Designing a minibinder against a Pseudomonas RodZ domain protein

A tryptophan sits on one strand of this site, its broad aromatic ring among charged side chains and neighboring loops. The target is a RodZ domain-containing protein from Pseudomonas, possibly just one domain of it, and the binder is a helical protein of 67 residues. Nothing here has been made or tested, so every structure and binding effect is a prediction.

Target sequence: ARTGARPPGGSDHPPRAGRRRPRGAGAERLDGEGQGVVKVQFVADCWTQVTDANGKVLVSALKRKGDSLELAGKAPLELRLGFARGAQVSYNGQPVDVTPFVRGETARLKVGQ

Starting binder: STMSWEELIDMFEEIIEEIHEGKDVKEKVKEFKKEAEKFVENQDPSPEQKANRKEMIEYLEELAASS

A model of the two together, with the target as the first chain:
């Protein structure tokens, strides 16, 4: 059957409470227009904010050495990193070189444009 | 007259840069705290934004103390 009528309780995107439609883990790709997955591994303390294309802040938090984050959102996604050298970023499984976007110690960049 | 969240983040990043430059940021941190509280009072913040302004203030204070 087609995806079924949009269930009224399903709000269109995820039962946003944190479960998306089942897809192959790890290899998720075609989530519709503009969705992307940001992953960050932290090798030093780094304040991190990720904002989706609609201006919604998906995370804004101090990350500590050893933390990681992974989140999906509507691209382009903007990352603001309070200590760029402490963050290793990938987008949709592809490493992102943040160096061109560094200003002093912070970085501000968009991915998925 | 209330700053947007994006403007607050711009100010926050500027303060981080000034700390790394060795500048005295006491007045800017005070102003950031004031503006962040106005945002929370006036702009229907998400629960994350509400919590995060406190964390941002603490981070600036930590960074300033360690530099």
């Amino acid at each position: 059957a087609r995806t079924g009528a949009r269930p009224p309780g399903g709000s269109d995107h995820p039962p946003r409470a944190g479960r998306r439609r089942p897809r192959g883990a790890g290899a998720e790709r075609l989530d519709g227009e503009g969705q992307g997955v940001v992953k960050v591994q932290f090798v030093a303390d780094c304040w991190t904010q990720v904002t989706d294309a609609n201006g919604k802040v998906l995370v804004s938090a101090l990350k500590r050495k050893g933390d990681s984050l992974e989140l999906a959102g509507k691209a382009p996604l903007e990352l603001r990193l309070g200590f760029a050298r402490g963050a290793q970023v990938s987008y949709n499984g592809q490493p992102v070189d943040v160096t061109p976007f560094v200003r002093g110690e912070t970085a501000r960049l968009k991915v998925g444009q | 007259s209330t700053m947007s969240w994006e403007e607050l983040i711009d100010m926050f990043e500027e303060i981080i840069e000034e700390i790394h430059e060795g500048k005295d940021v006491k007045e800017k941190v005070k102003e950031f705290k004031k503006e962040a509280e106005k945002f929370v009072e006036n702009q229907d913040p998400s629960p994350e934004q509400k919590a995060n302004r406190k964390e941002m203030i603490e981070y600036l204070e930590e960074l300033a103390a360690s530099s």

That tryptophan is the target's Trp47, and the binder meets it with Phe12 from helix 1 and Met56 from helix 3. Helix 1 also reaches the target's Arg80 and the loop around Glu105, while helix 3 lies by its Leu62 and Arg64. Each trial makes replacements in the parent sequence, the best binder up to that point.

What happens on changing glutamate 17 to asparagine? This helix 1 glutamate rests against the target's Gly104 and Thr106, hydrogen bonding to Thr106 and the Glu105 backbone. Predicted binding is greatly improved, and the replacement is kept. Asn17 hydrogen bonds to the target backbone at Arg103, Glu105 and Thr106, and the binder's Glu13 now leans on Thr106. A neutral amide can both donate and accept hydrogen bonds, which probably suits this loop better than an acid does.

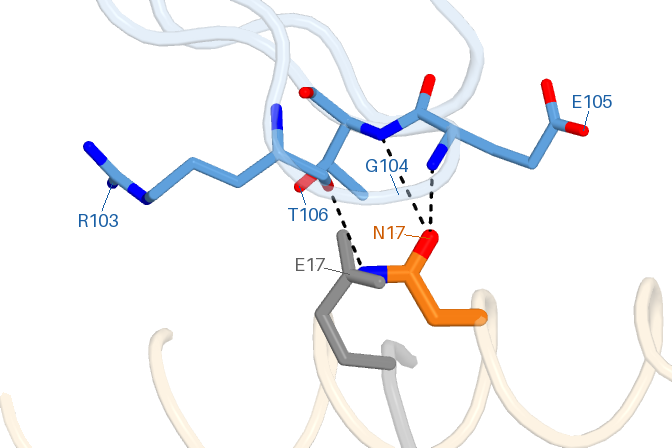
Glutamate 17 to asparagine, with the old side chain gray, the new one orange and the target's Arg103, Gly104, Glu105 and Thr106 blue. Throughout, dashed lines are the polar contacts of just the one model drawn; some don't hold up in repeat predictions, and the text doesn't count them.

How about shortening glutamate 13 to aspartate? In helix 1, it forms a salt bridge with the target's Arg80 and touches Thr106. The replacement is expected to hurt. Asp13 holds the salt bridge but no longer reaches Thr106, a possible cost of the shorter side chain in this arrangement.

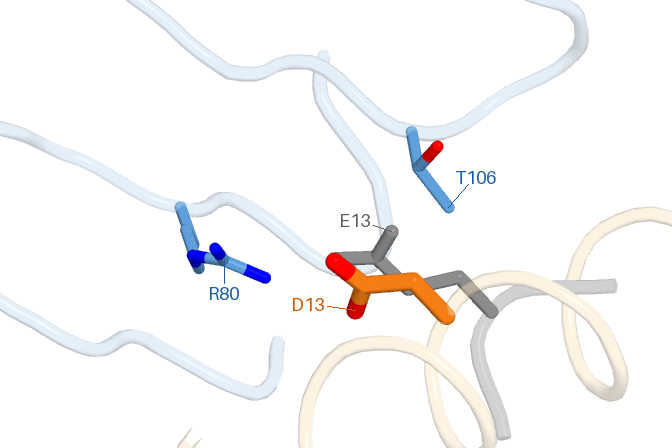
Glutamate 13 to aspartate, beside the target's Arg80 and Thr106.

What does changing asparagine 17 to aspartate do? The amide bonds to the target backbone at Arg103, Glu105 and Thr106. This variant is a poorer predicted binder. Asp17 makes much the same contacts as the original glutamate and loses the Arg103 bond. Since aspartate and asparagine are nearly the same size, the charge or the missing hydrogen bond donor is the likely cause.

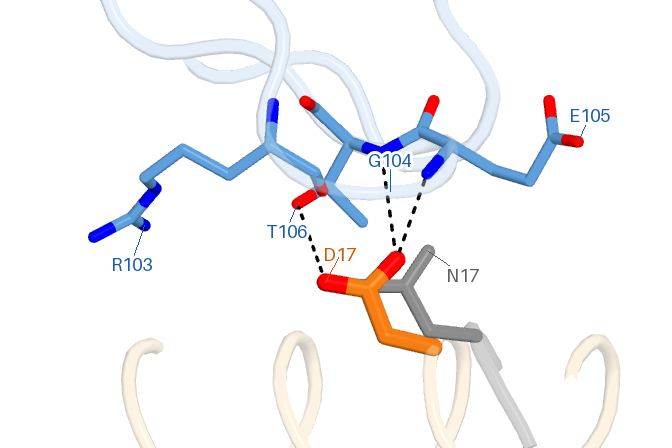
Asparagine 17 to aspartate, against the target loop from Arg103 to Thr106.

What if glutamate 13 to aspartate comes with tyrosine 59 to arginine? Glu13 contacts the target's Arg80 and Thr106, and Tyr59, in helix 3, lies on its Leu62. The pair is computed to be favorable, and both enter the parent sequence. Arg59 stays on Leu62 and adds a salt bridge to the target's Asp45, despite the nearby positive charge of Arg64. The binder shifts: Asp13 touches the target's Gly82 while holding Arg80, Phe12 gains Leu62 and Ile16 gains Phe83, though Asn17 gives up backbone bonds. Asp13 alone was unfavorable, so the arginine probably drives the gain, on its own or by making the shorter acid fit.

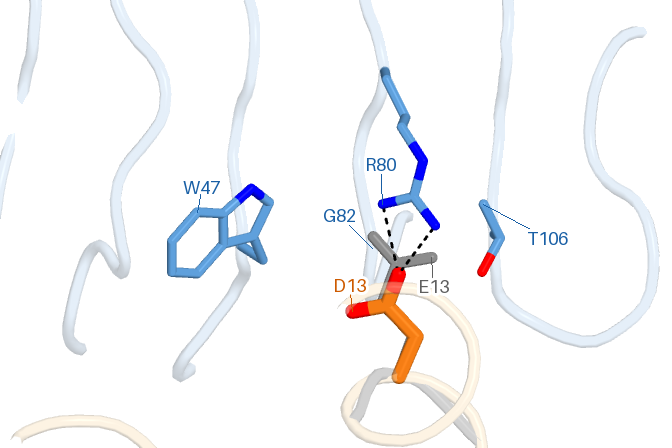
Glutamate 13 to aspartate, with the old binder overlaid on the new position, near the target's Trp47, Arg80, Gly82 and Thr106.

Where does glutamate 55 to glutamine lead? This helix 3 acid lies against the target's Leu62 and pairs with Arg64. Predicted binding is sharply reduced. Gln55 only grazes Leu62 and the salt bridge is gone. With shape almost unchanged, the negative charge seems to be what matters.

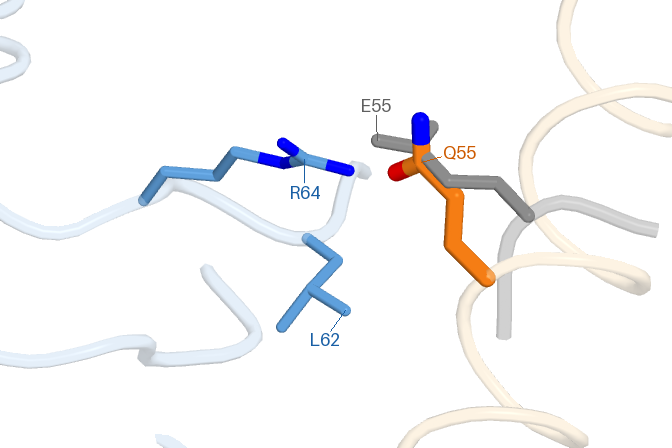
Glutamate 55 to glutamine, beside the target's Leu62 and Arg64.

And glutamate 48 to lysine with glutamate 55 to arginine? Both are in helix 3, where Glu48 brushes the target's Ser60 and Glu55 meets Leu62 and Arg64. Together they are expected to hurt badly. Lys48 finds no lasting partner, Arg55 trades the salt bridge for a hydrogen bond to the Leu62 backbone, and the binder's Ile16 leaves the target's Phe83. Losing the acid at 55 fits the glutamine result, although the lysine may contribute.

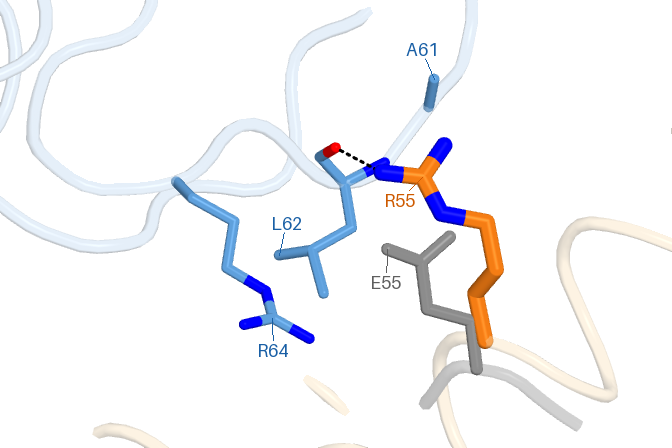
Glutamate 55 to arginine, near the target's Ala61, Leu62 and Arg64.

How does histidine 20 to alanine fare alongside glutamate 55 to arginine? His20, in helix 1, sits against the target's Phe83, and Glu55 pairs with its Arg64. The result is a much poorer predicted binder, with no reliable placement on the target. Removing a ring from Phe83 and setting a positive charge by Arg64 could each be responsible.

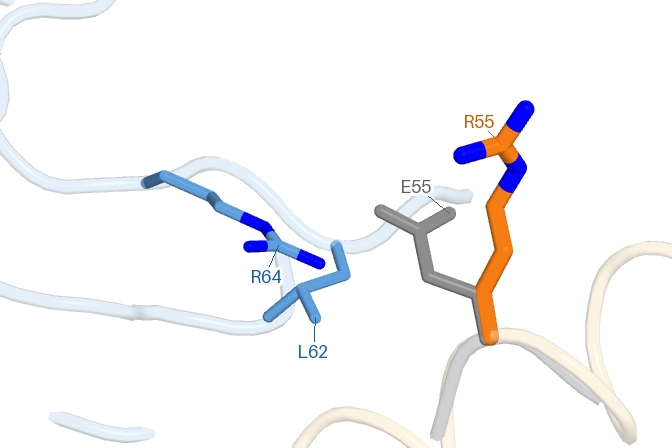
Glutamate 55 to arginine, overlaid on the parent complex by the target's Leu62 and Arg64.

What comes of glutamate 6 to glutamine plus aspartate 13 to lysine? These helix 1 acids form salt bridges with the target's Arg108 and Arg80, respectively. The combination is computed to be strongly unfavorable, and how the binder sits becomes uncertain. Neither new residue can pair with an arginine, and Lys13 might repel Arg80, but their effects cannot be separated.

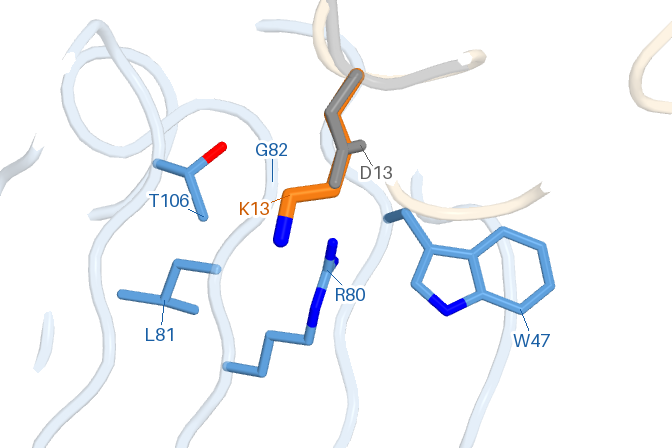
Aspartate 13 to lysine, overlaid on the parent complex near the target's Trp47, Arg80, Leu81, Gly82 and Thr106.

What about methionine 56 to isoleucine? The methionine extends from helix 3 onto the target's Trp47. Predicted binding falls steeply. Ile56 still touches the ring, but the binder's Asn52 loses its hydrogen bond to the target's Ser60 backbone. A stiff, branched side chain may fit here less comfortably than a flexible one.

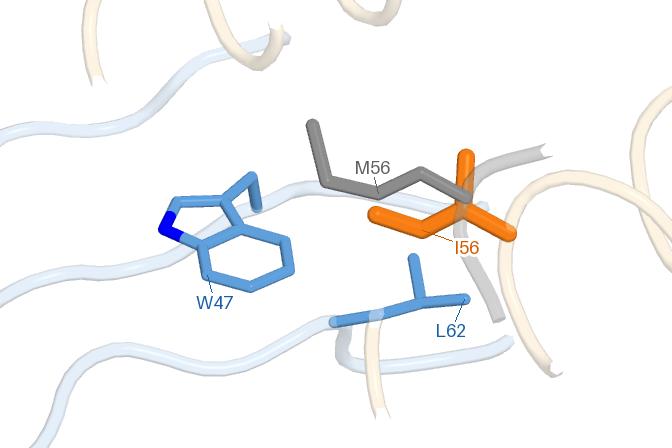
Methionine 56 to isoleucine, with the target's Trp47 and Leu62.

What follows from aspartate 13 to tryptophan? The aspartate pairs with the target's Arg80 and sits against Gly82. This replacement is expected to hurt greatly, and no dependable bound arrangement emerges. Tryptophan removes the charge and probably crowds a spot close to the target backbone.

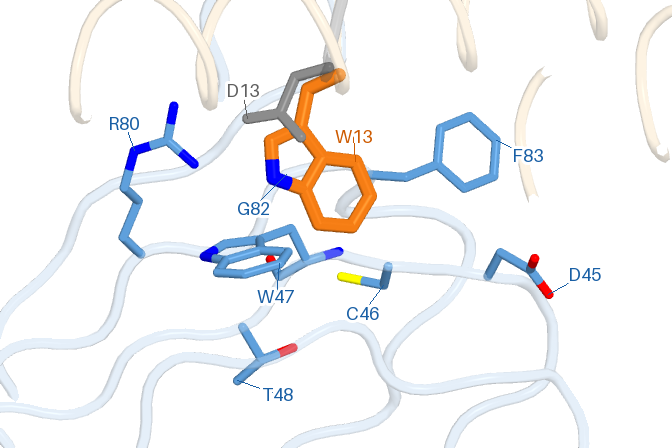
Aspartate 13 to tryptophan, overlaid on the parent complex among target residues including Trp47, Arg80, Gly82 and Phe83.

How does the binder respond to glutamate 62 to tryptophan? This helix 3 residue makes only glancing contact with the target's Arg64. Predicted binding is heavily reduced, and the binder cannot be placed with confidence. So faint a contact does not explain the loss, though an acid may help near Arg64 even from a distance.

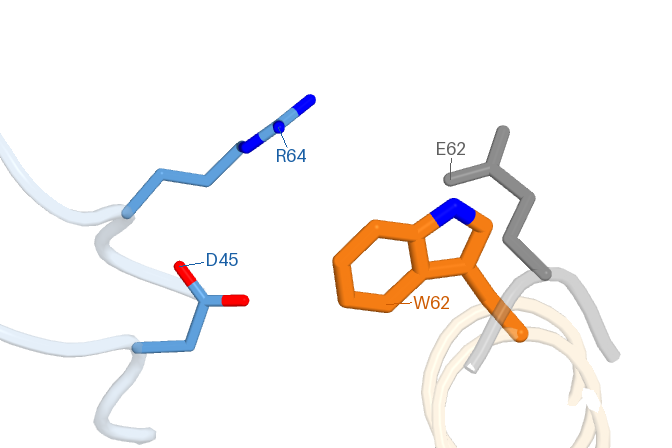
Glutamate 62 to tryptophan, near the target's Asp45 and Arg64.

What is the effect of asparagine 17 to histidine with arginine 59 to lysine? Asn17 now rests on the target's Glu105, while Arg59 lies on Leu62 and pairs with Asp45. This is a far poorer predicted binder. His17 adds a hydrogen bond to the target's Gly82 backbone and Lys59 preserves the salt bridge, but the binder's Ile16 and Glu55 come off Phe83 and Leu62. That looser packing may be the cost, and either replacement could cause it.

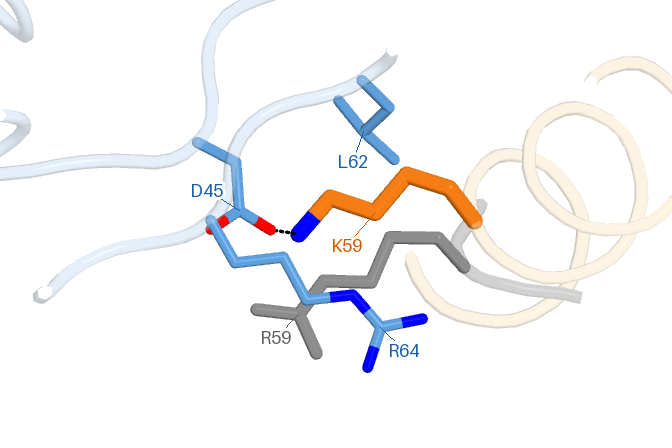
Arginine 59 to lysine, with the target's Asp45, Leu62 and Arg64.

What if we pair isoleucine 16 to aspartate with asparagine 52 to leucine? Ile16, in helix 1, contacts the target's Phe83, and Asn52, in helix 3, touches Trp47 and bonds to the Ser60 backbone. The pair is computed to be highly unfavorable, leaving the binder's position unresolved. A charge is probably ill suited to Phe83, and leucine has no polar group to offer the backbone.

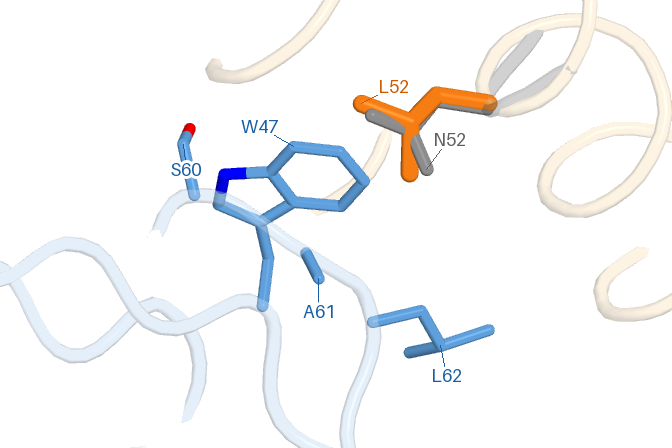
Asparagine 52 to leucine, overlaid on the parent complex by the target's Trp47, Ser60, Ala61 and Leu62.

How does methionine 56 to phenylalanine turn out? The methionine's partner is again the target's Trp47. Predicted binding drops sharply, with no trustworthy model of the complex. Taken with isoleucine, this suggests the space needs a slim, flexible side chain, beyond simply a hydrophobic one.

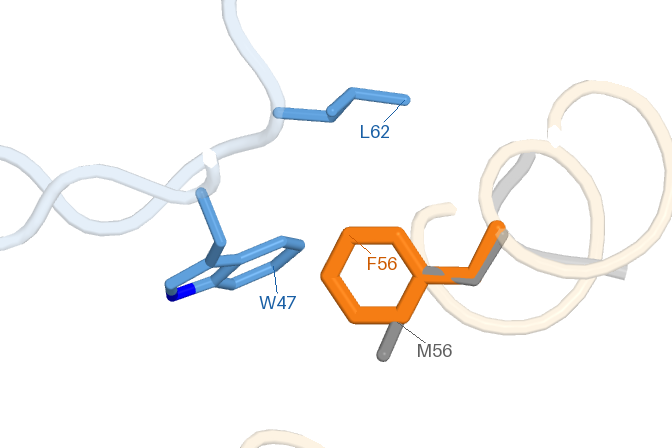
Methionine 56 to phenylalanine, overlaid on the parent complex beside the target's Trp47 and Leu62.

What do isoleucine 9 to leucine and asparagine 52 to tyrosine do together? Ile9, in helix 1, and Asn52 both touch the target's Trp47, and Asn52 also bonds to Ser60. They are expected to hurt a great deal. The binder shifts, Leu9 moves to the target's Arg80, and Tyr52 keeps Trp47 without the backbone bond. Contacts with the target's Leu62, Gly82 and Phe83 are lost, suggesting that one or both replacements unseat helix 1.

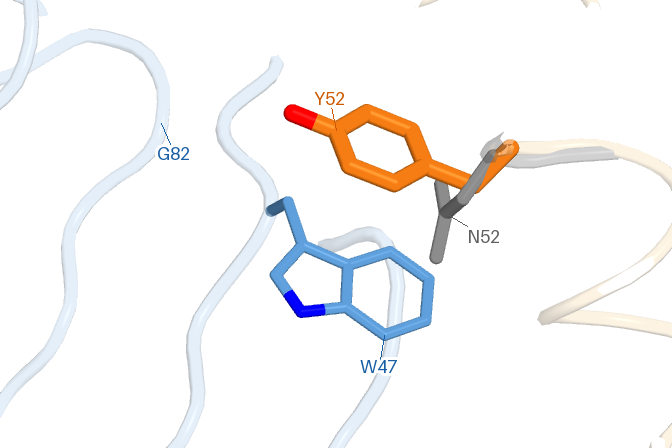
Asparagine 52 to tyrosine, with the old binder overlaid on the new position, near the target's Trp47 and Gly82.

What happens with asparagine 17 to alanine and asparagine 52 to glutamate? Asn17 rests on the target's Glu105, and Asn52 contacts Trp47 and the Ser60 backbone. This is a much better predicted binder, and both replacements are kept. Ala17 still touches Glu105, while Glu52 lies on the target's Ala61 and hydrogen bonds to the Leu62 backbone. The binder's Glu55 no longer leans on Leu62. The longer glutamate may anchor better on this strand, and alanine may suffice by the loop, but neither was tried alone.

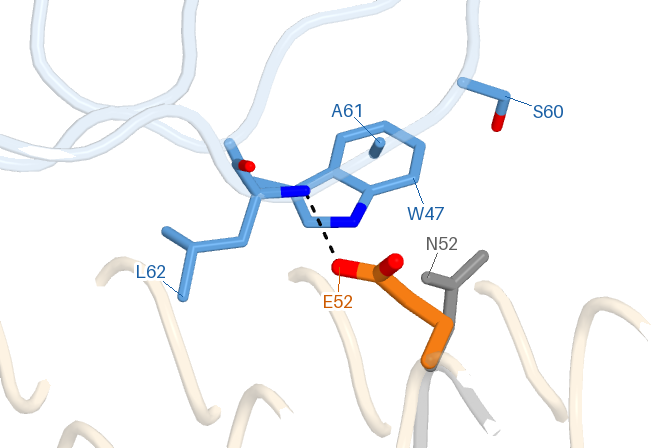
Asparagine 52 to glutamate, with the target's Trp47, Ser60, Ala61 and Leu62.

That variant is the best overall, carrying Asp13, Ala17, Glu52 and Arg59. Its interface is modelled with confidence, and its predicted binding is far better than that of the starting binder.

Final binder: STMSWEELIDMFDEIIAEIHEGKDVKEKVKEFKKEAEKFVENQDPSPEQKAERKEMIERLEELAASS

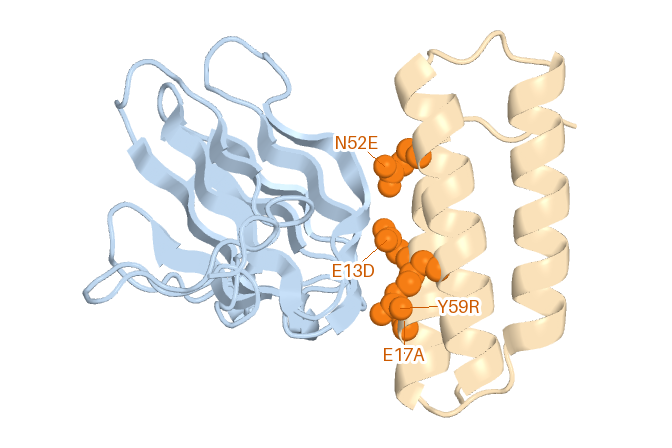
The final complex, with the target pale blue, the binder pale orange and the side chains that differ from the start as orange spheres.

The predictions favor a closely fitted hydrophobic center. The binder's Ile9, Phe12 and Met56 cover the target's Trp47, with methionine preferred over branched or aromatic alternatives at 56, while Ile16 and His20 meet its Phe83. Around that center they favor complementary charges: binder acids at 10 and 13 for the target's Arg80, glutamate at 55 for Arg64, and arginine at 59 for Asp45. Binder position 17 does best with a small, neutral residue beside the target's Glu105, and position 52 with a polar side chain that reaches the backbone between the target's Ser60 and Leu62, though the evidence at 52 comes from paired replacements. The things to avoid are an acid at 17, losing the acids at 13 or 55, and bulky rings at 13, 56, 62 and probably 52.